# Mutating a minibinder against a group II intron maturase domain

The target is a group II intron maturase-specific domain-containing protein from Desulfobacter.

Target sequence: MRRSPRSGKWYPHTEPSKRSVERIKATVKRLTHRRRTPISVPNLIDEINYAIQGWSAYFHYKHSTKVLARVKWFTEERVRKHLCVRHKVRTRTNGYKRFSTDFLYNKLYLYRIPTYAKWKRA

Starting minibinder: MSVKEQIRRAMRLLARDGIVEWPDADEFDDDDDDVFSPIDVNGRLYPVHLEPDGDRIRVSIYRGDRLVAERLFSSYEDAYEFVREFRRRLASQ

In silico complex, binder last:
Amino acid sequence: MRRSPRSGKWYPHTEPSKRSVERIKATVKRLTHRRRTPISVPNLIDEINYAIQGWSAYFHYKHSTKVLARVKWFTEERVRKHLCVRHKVRTRTNGYKRFSTDFLYNKLYLYRIPTYAKWKRA
Amino acid sequence: MSVKEQIRRAMRLLARDGIVEWPDADEFDDDDDDVFSPIDVNGRLYPVHLEPDGDRIRVSIYRGDRLVAERLFSSYEDAYEFVREFRRRLASQ
């Protein structure tokens, strides 16, 4: 549950700030905008990977698991949406079929933002 | 009220209840009538998609790439309640 990191009280190894999350989401959204469909998919993925790898280097600590998972999901979804627009795939269900999570990571080589398991004792 | 506006209304109710993060301005593009945002249930993400389907709202809920629930609604209140009840049910497990 969120207790503001702005107070600085409980979490010296704090979750990513809200502004940092807003910035990486904005960057990923800009890179995946439908105006960028002329960019080749490999070059697009390279640009996205450069951005999210840099962001992830500050926020892969395990107390940031919720935020990391959300940024990871957002990135996957923006890439999938971009591919769907460019290939005229019109539903989310068909987008998941054609551009599955496995496809994004294992065929397109999207960088997999590390997240930590929620349970620590295992 | 348009379906797009109804979807926005449902999302605002879910955000009011803390079920989704809102407003993620990035989730409403000028070109998009739909919203796709995750809910968090005990550390697990379940993306929730609200999209127009004619004059109704299609709500689709996912775990990973797998569709785990889907239903059509004629009102945003029912769409909101469906997501709220889905979350409530999972959280009680």
């Amino acid at each position: 549950m969120r207790r503001s990191p702005r107070s600085g009280k409980w979490y010296p190894h704090t979750e990513p700030s809200k502004r940092s999350v807003e910035r990486i989401k904005a960057t990923v959204k800009r890179l995946t905008h439908r105006r960028r469909t002329p960019i080749s998919v490999p070059n697009l993925i390279d640009e996205i990977n450069y951005a999210i790898q840099g962001w992830s280097a500050y926020f892969h600590y395990k107390h940031s698991t919720k935020v990391l998972a959300r940024v990871k999901w957002f990135t996957e979804e923006r890439v999938r949406k971009h591919l769907c627009v460019r290939h005229k795939v019109r539903t989310r269900t068909n987008g998941y079929k054609r551009f599955s999570t496995d496809f994004l990571y294992n065929k397109l080589y999207l960088y997999r933002i590390p997240t930590y398991a929620k349970w620590k004792r295992a | 009220m348009s379906v797009k506006e109804q979807i926005r209304r449902a999302m605002r109710l879910l955000a009011r209840d803390g079920i989704v993060e809102w407003p993620d301005a990035d989730e409403f593009d000028d070109d998009d009538d739909d919203v796709f945002s995750p809910i968090d249930v005990n550390g697990r993400l379940y993306p929730v998609h609200l999209e127009p389907d004619g004059d109704r709202i299609r709500v689709s809920i996912y775990r990973g790439d797998r569709l785990v629930a889907e239903r059509l609604f004629s009102s945003y209140e029912d769409a909101y309640e469906f997501v709220r009840e889905f979350r409530r049910r999972l959280a009680s497990q």

All structures and binding effects described here are computed predictions, and none has been measured.

## D26W+P38Y

What does D26W+P38Y do to the starting design?

Prediction: It is predicted to impair binding greatly. In the starting binder, loop residue Asp26 lies against the target's Lys29 and hydrogen-bonds to it through the backbone, while Pro38 in the first strand rests on the target's Arg70 and Trp73. Large aromatics may fit these places poorly, but the mutant has no reliable pose to show this. The starting design stays.

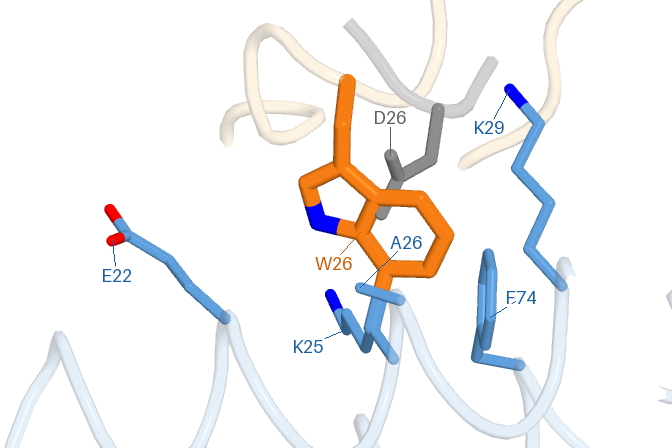
D26W near the target's Lys25, Lys29 and Phe74, with the old side chain in gray, the new one in orange and target residues in blue. Here and below, any dashes link polar atoms that lie close in one sampled model; only those that persist from model to model count as bonds in the text.

## D26G+P47L

How does D26G+P47L compare?

Prediction: Predicted binding is weaker, and neither mutation is kept. Glycine removes a negative charge near the target's Lys29, and leucine enlarges a second-strand residue that rests on the target's Trp73. Either could matter; the modelled complex is too uncertain to tell.

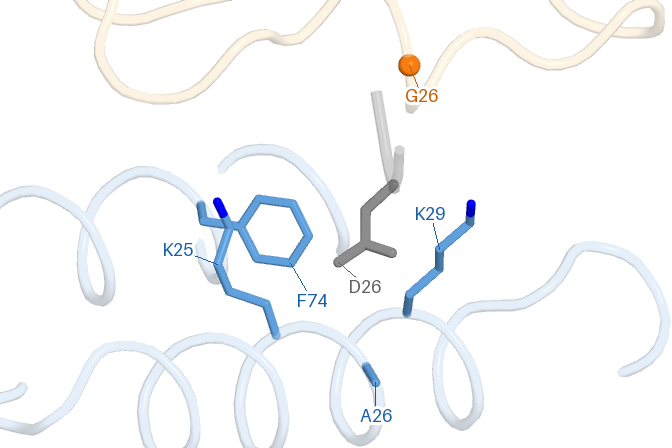
D26G laid onto the earlier pose, near the target's Lys25, Lys29 and Phe74.

## D31E+N42D

What follows from the loop mutations D31E+N42D?

Prediction: They are predicted to impair binding and are dropped. The binder's Asp31 only grazes the target's Arg34, and its Asn42 has no lasting contact. With no trustworthy pose for the mutant, the contacts leave this result unexplained.

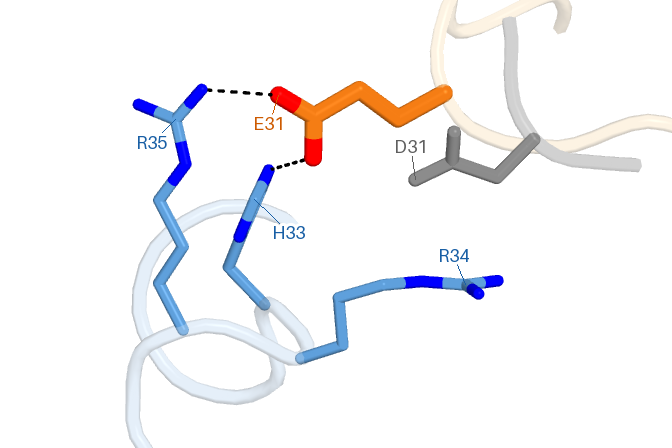
D31E beside the target's His33, Arg34 and Arg35.

## P38E+G64Y

How does the binder respond to P38E+G64Y?

Prediction: Predicted binding is much weaker, so the starting design stands. Glutamate might seem to suit the target's Arg70, but it replaces the compact proline ring lying on Trp73. Tyrosine adds bulk to a binder loop that just reaches the target's Tyr96. The mutant cannot be placed with confidence, so neither effect is established.

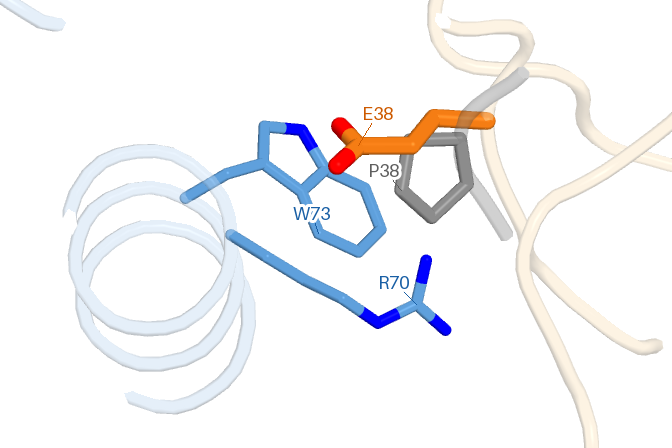
P38E laid onto the earlier pose, beside the target's Arg70 and Trp73.

## E27W+P38Y

What is the effect of E27W+P38Y?

Prediction: The pair is predicted to impair binding severely and is discarded. Again the pose is uncertain. The binder's Glu27 has only a glancing contact with the target's Arg70, which makes Pro38 the likelier cause. Every mutant replacing that proline fares very poorly, although each carries another mutation too.

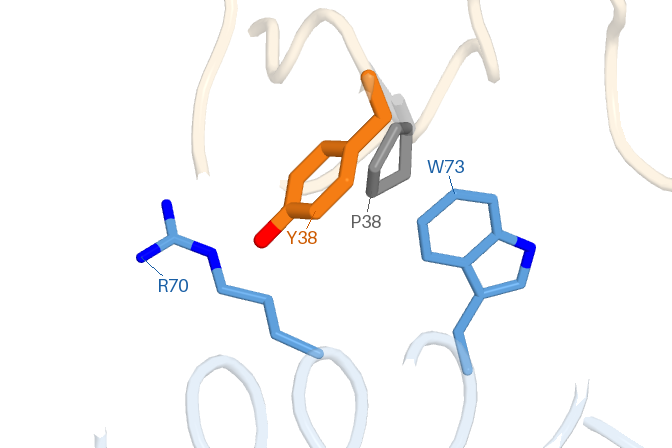
P38Y beside the target's Arg70 and Trp73.

## A25V+P47S

What happens with A25V+P47S?

Prediction: Predicted binding is much stronger, and this mutant becomes the best design so far. Where the binder's Pro47 simply rests on the target's Trp73, Ser47 hydrogen-bonds to Trp73 and Glu77. A small hydroxyl group plausibly suits these polar partners, and serine may also sit more easily in a strand. The binder's Asp34 gains a salt bridge to the target's Lys81, though some packing elsewhere is lost. Loop position 25 makes no steady contact before or after, but an indirect contribution remains possible.

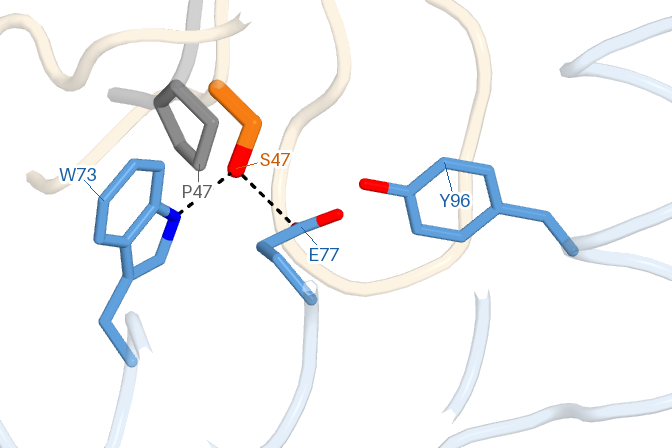
P47S among the target's Trp73, Glu77 and Tyr96.

## D29E+Y62F

With Val25 and Ser47 in place, what does D29E+Y62F do?

Prediction: It is predicted to improve binding greatly, giving a new best design so far. In the binder's third strand, Tyr62 lies on the target's Arg92 and Tyr96 and hydrogen-bonds to Thr93. Phe62 gives up that bonding and packs against all of these residues. Meanwhile the binder's Glu70 forms a hydrogen bond to Thr93, and its Glu51 to the backbone of Arg92. Removing the hydroxyl may let this region settle better. Loop position 29 stays out of steady contact, and its share is unknown.

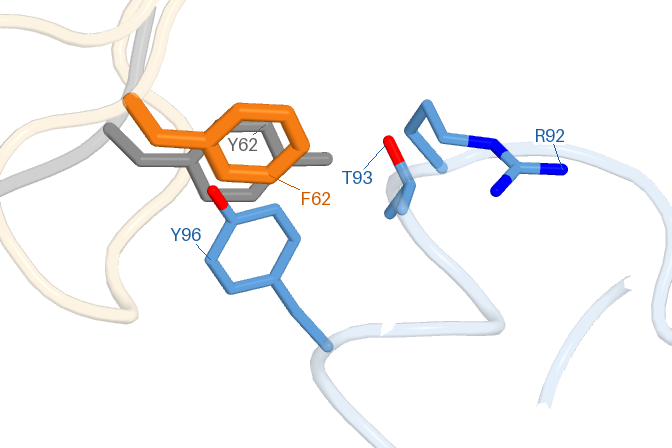
Y62F beside the target's Arg92, Thr93 and Tyr96.

## H49Y+E51Q

How does H49Y+E51Q, in the second strand, fare?

Prediction: Predicted binding is weaker than for the best design so far, which is retained. The binder's Tyr49 reproduces the contacts of His49, hydrogen-bonding to the target's Glu77 and Tyr96 and lying against Arg92. Gln51, however, leaves the target's Thr91 and the Arg92 backbone for the backbone of Arg90. The binder also loses bonds from Ser47 to Glu77, Asp65 to Arg80 and Glu70 to Thr93. Losing a negative charge beside an arginine-rich stretch may contribute, as may the larger ring.

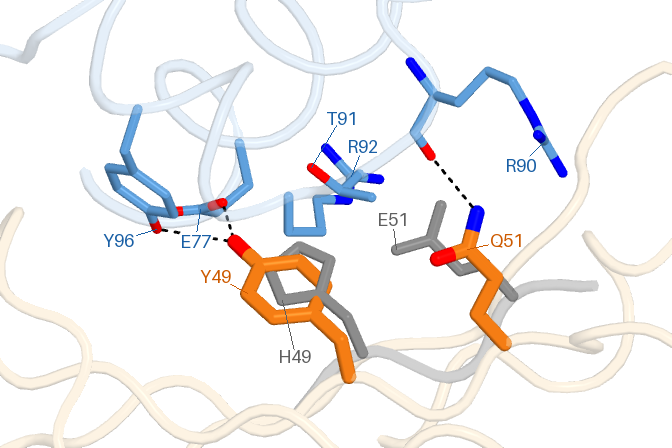
H49Y+E51Q among the target's Glu77, Arg90, Thr91, Arg92 and Tyr96.

## D31H+S47M

What does D31H+S47M change?

Prediction: It is predicted to impair binding sharply and is not carried forward. The binder's Met47 touches the target's Trp73 and Glu77 without the hydrogen bonds of serine. Nearby, the binder's His49 loses its bonds to Glu77 and Tyr96, suggesting that a long nonpolar side chain disrupts this polar network. His31, like the aspartate it replaces, only brushes the target's Arg34, though its lost charge could also count.

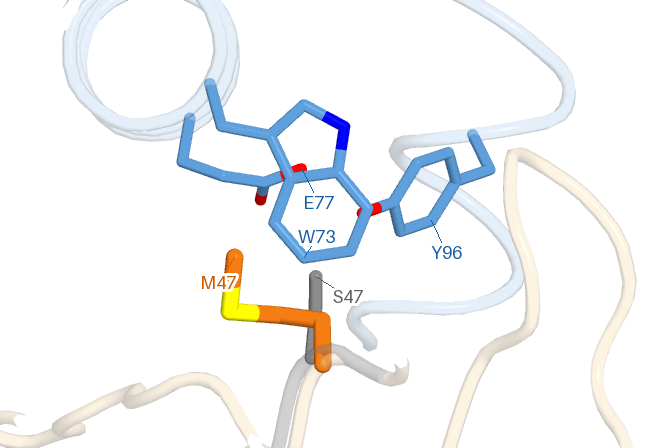
S47M among the target's Trp73, Glu77 and Tyr96.

## F28W+E51K

What is expected of F28W+E51K?

Prediction: Predicted binding is far weaker, and both mutations are dropped. The binder's loop position 28 has no steady contact with either ring. Lys51 behaves like Gln51, trading the target's Thr91 and Arg92 for the Arg90 backbone, and the binder's Glu70 again lets go of Thr93. A positive charge near these arginines probably aggravates the loss of glutamate.

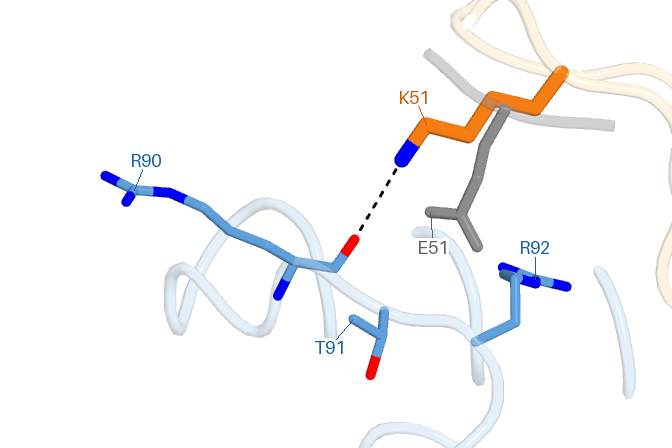
E51K beside the target's Arg90, Thr91 and Arg92.

## F62W+L67A

Where does F62W+L67A leave the design?

Prediction: The mutant is predicted to bind more weakly, so the best design so far is unchanged. The binder's Trp62 still covers the target's Arg92, Thr93 and Tyr96, while Ala67 in the fourth strand loses leucine's light touch on Thr93. The binder's His49 gains a bond to Arg92 but stops packing on Tyr96, and Glu70 loses its bond to Thr93. The bigger ring may displace its neighbours, or the leucine may be needed to support them.

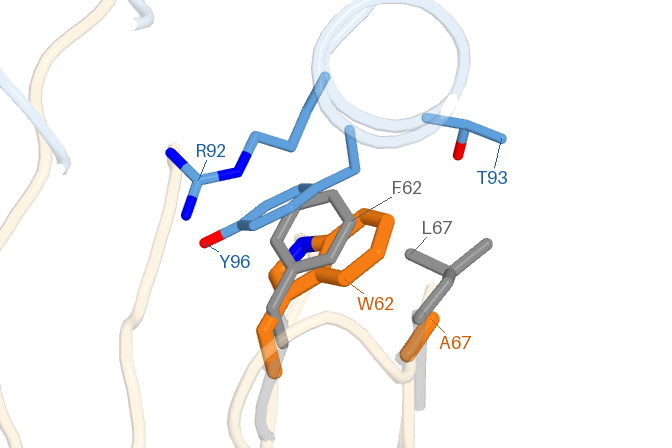
F62W+L67A near the target's Arg92, Thr93 and Tyr96.

## E27R+F36I

What comes of E27R+F36I?

Prediction: These mutations are predicted to impair binding heavily and are set aside. In the first strand, the binder's Phe36 spreads across the target's Trp73, Phe74, Glu77 and Arg78, whereas Ile36 reaches only Trp73. Hydrogen bonds from the binder's His49, Glu51 and Glu70 also disappear, so the broad ring appears to seat the sheet on the target helix. Position 27 only skims the target's Lys29 in either form, but arginine there may add repulsion.

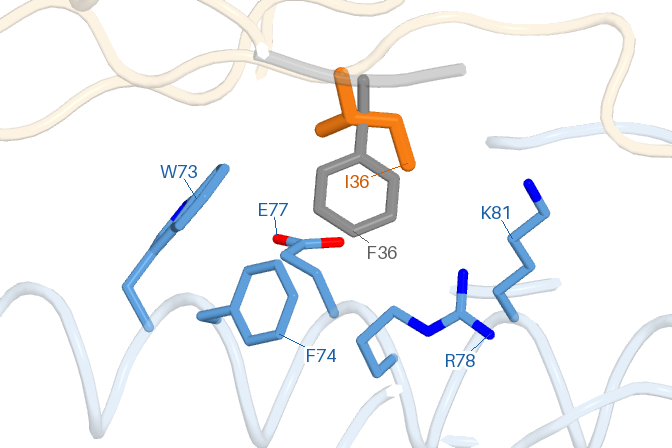
F36I beside the target's Trp73, Phe74, Glu77, Arg78 and Lys81.

## D33V+F62Y

How does D33V+F62Y affect binding?

Prediction: Predicted binding is much weaker, and the mutant is not kept. The binder's Tyr62 regains a hydrogen bond to the target's Thr93 but no longer packs on it. Val33 removes a loop charge and shifts a faint contact from the target's Arg34 to Val89 and Arg90. Despite new salt bridges elsewhere, the binder's Phe36 slips off Phe74 and Arg78. Together with D29E+Y62F, this suggests a preference for phenylalanine at position 62, without isolating it.

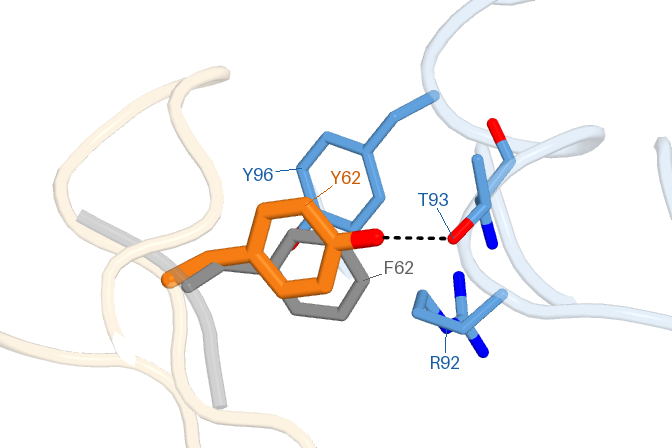
F62Y beside the target's Arg92, Thr93 and Tyr96.

## D24F+S37G

What does D24F+S37G bring?

Prediction: It is predicted to improve binding and becomes the best design so far. The binder's Asp24 hardly meets the target's Lys25 and Phe74, while Phe24 settles against Val21, Arg70 and Val71, a largely nonpolar patch. In the same binder loop, Pro23 and Val25 gain backbone hydrogen bonds to the target's Lys25, and Asp26 gains a salt bridge to Arg78. Gly37 in the first strand only grazes the target's Trp73, as serine does, but its flexibility could help the loop rearrange.

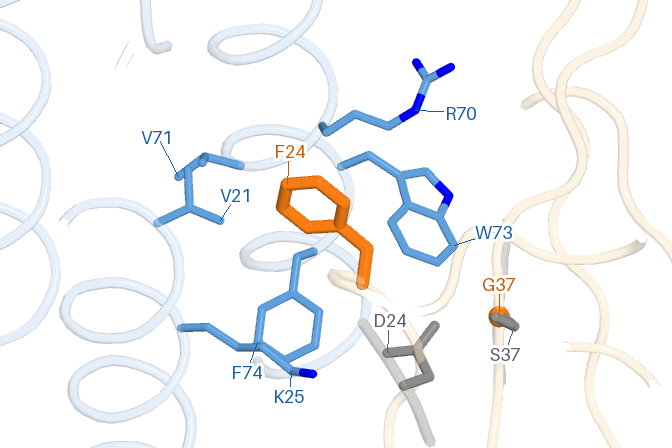
D24F+S37G near the target's Val21, Lys25, Arg70, Val71 and Trp73, with the old binder laid onto the new pose.

## F24M+D30M

With Phe24 and Gly37 included, how does F24M+D30M fare?

Prediction: Predicted binding is far weaker, so both mutations are discarded. The binder's Met24 leaves the valine patch for the target's Trp73 and Phe74. The loop loses its backbone bonds to Lys25 and the salt bridge from Asp26 to the target's Lys29. Met30 also abandons aspartate's salt bridge to the target's Arg35. A displaced loop with less negative charge is a plausible explanation.

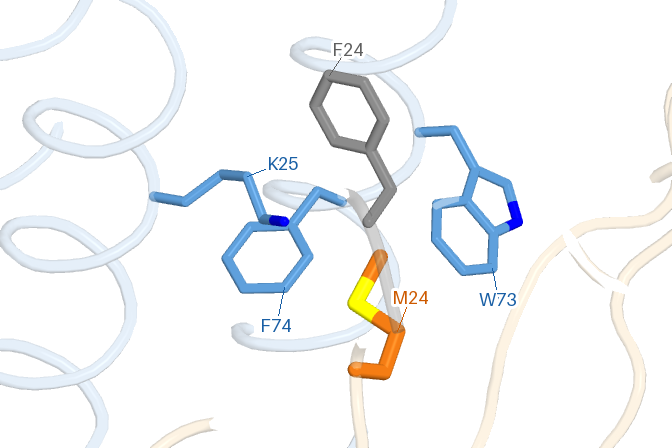
F24M near the target's Lys25, Trp73 and Phe74, with the old binder laid onto the new pose.

## D30L+D53E

What is the outcome of D30L+D53E?

Prediction: The pair is predicted to impair binding and is left behind. The binder's Leu30 loses the salt bridge to the target's Arg35, and its neighbours Asp31 and Asp32 lose contacts with Arg34 and Lys81. In the second strand, Glu53 gives up only a marginal contact with the target's Arg90. A hydrophobic residue probably suits this acidic loop poorly.

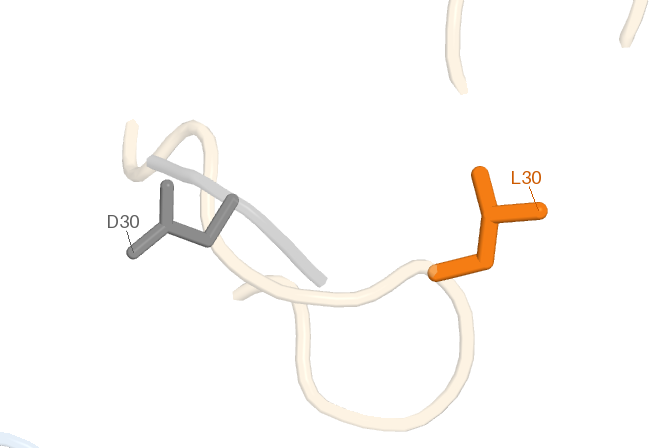
D30L, with the old binder laid onto the new pose and no target residue close enough to draw.

## F24D+D30E

What results from F24D+D30E?

Prediction: Predicted binding is about the same, and the best design so far stays. The binder's Asp24 exchanges the valine patch for salt bridges to the target's Lys29, Arg78 and Lys81, and it touches Phe74. Phenylalanine is thus not the only workable choice. Glu30 loses the link to the target's Arg35, as methionine and leucine do, yet keeps the charge. That charge may matter more than the particular salt bridge, unless Asp24 is masking a loss.

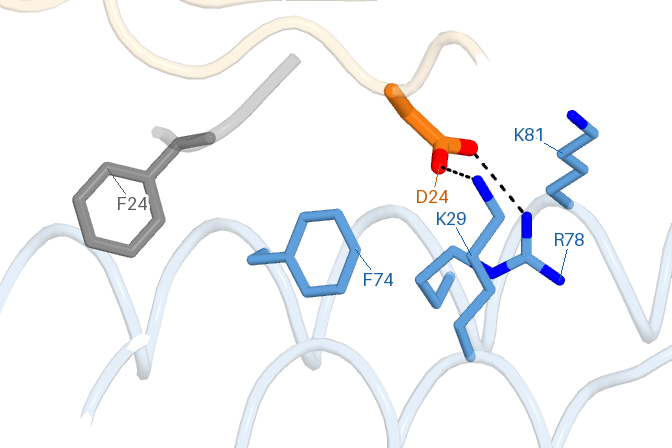
F24D among the target's Lys29, Phe74, Arg78 and Lys81, with the old binder laid onto the new pose.

## W22Q+D32G

How does W22Q+D32G compare with the best design so far?

Prediction: It is predicted to impair binding and is not adopted. The binder's Gly32 loses aspartate's salt bridge to the target's Lys81. Gln22, like tryptophan, makes only slight contact with the target's Lys25, but the loop shifts: Pro23 loses its backbone bond, and Phe24 moves from the target's Val21 and Arg70 to Lys29 and Phe74. Either mutation could be loosening the loop.

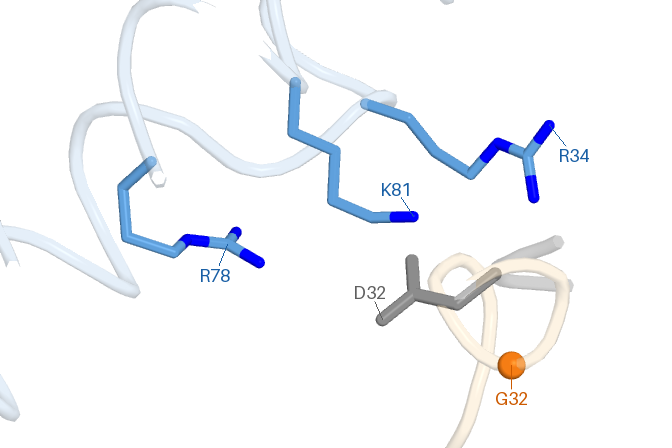
D32G near the target's Arg34, Arg78 and Lys81.

## What does this target want from a binder?

The best design overall combines A25V+P47S, D29E+Y62F and D24F+S37G. It has a confidently modelled interface and much stronger predicted binding than the starting design.

Final sequence: MSVKEQIRRAMRLLARDGIVEWPFVDEFEDDDDDVFGPIDVNGRLYSVHLEPDGDRIRVSIFRGDRLVAERLFSSYEDAYEFVREFRRRLASQ

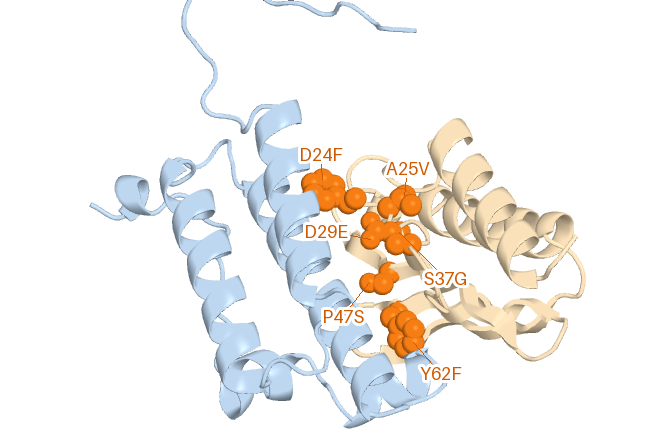
The final complex, with the target in pale blue, the binder in pale orange and side chains that differ from the start as orange spheres.

Because the mutations come in pairs, preferences at single positions are inferences. Against the target helix bearing Trp73 and Glu77, the predictions favor a broad aromatic ring at binder position 36, proline at 38, and a small hydrogen-bonding serine at 47 beside His49. Around the target's Arg92, Thr93 and Tyr96, they favor phenylalanine at binder position 62, flanked by Glu51 and Glu70 as hydrogen-bond partners.

They also favor an acidic binder loop facing the target's lysines and arginines. In the final model, the binder's Asp26, Glu29, Asp30, Asp32 and Asp34 form salt bridges across the target's Lys29, Arg35, Arg78, Lys81 and Arg92. Binder position 24 can use either phenylalanine on the valine patch or aspartate among the basic residues.

The predictions argue against replacing the binder's Phe36 or Pro38, placing a larger nonpolar residue at 47, adding a hydroxyl or extra bulk at 62, and exchanging Glu51 or the loop's acidic residues for neutral or positive ones.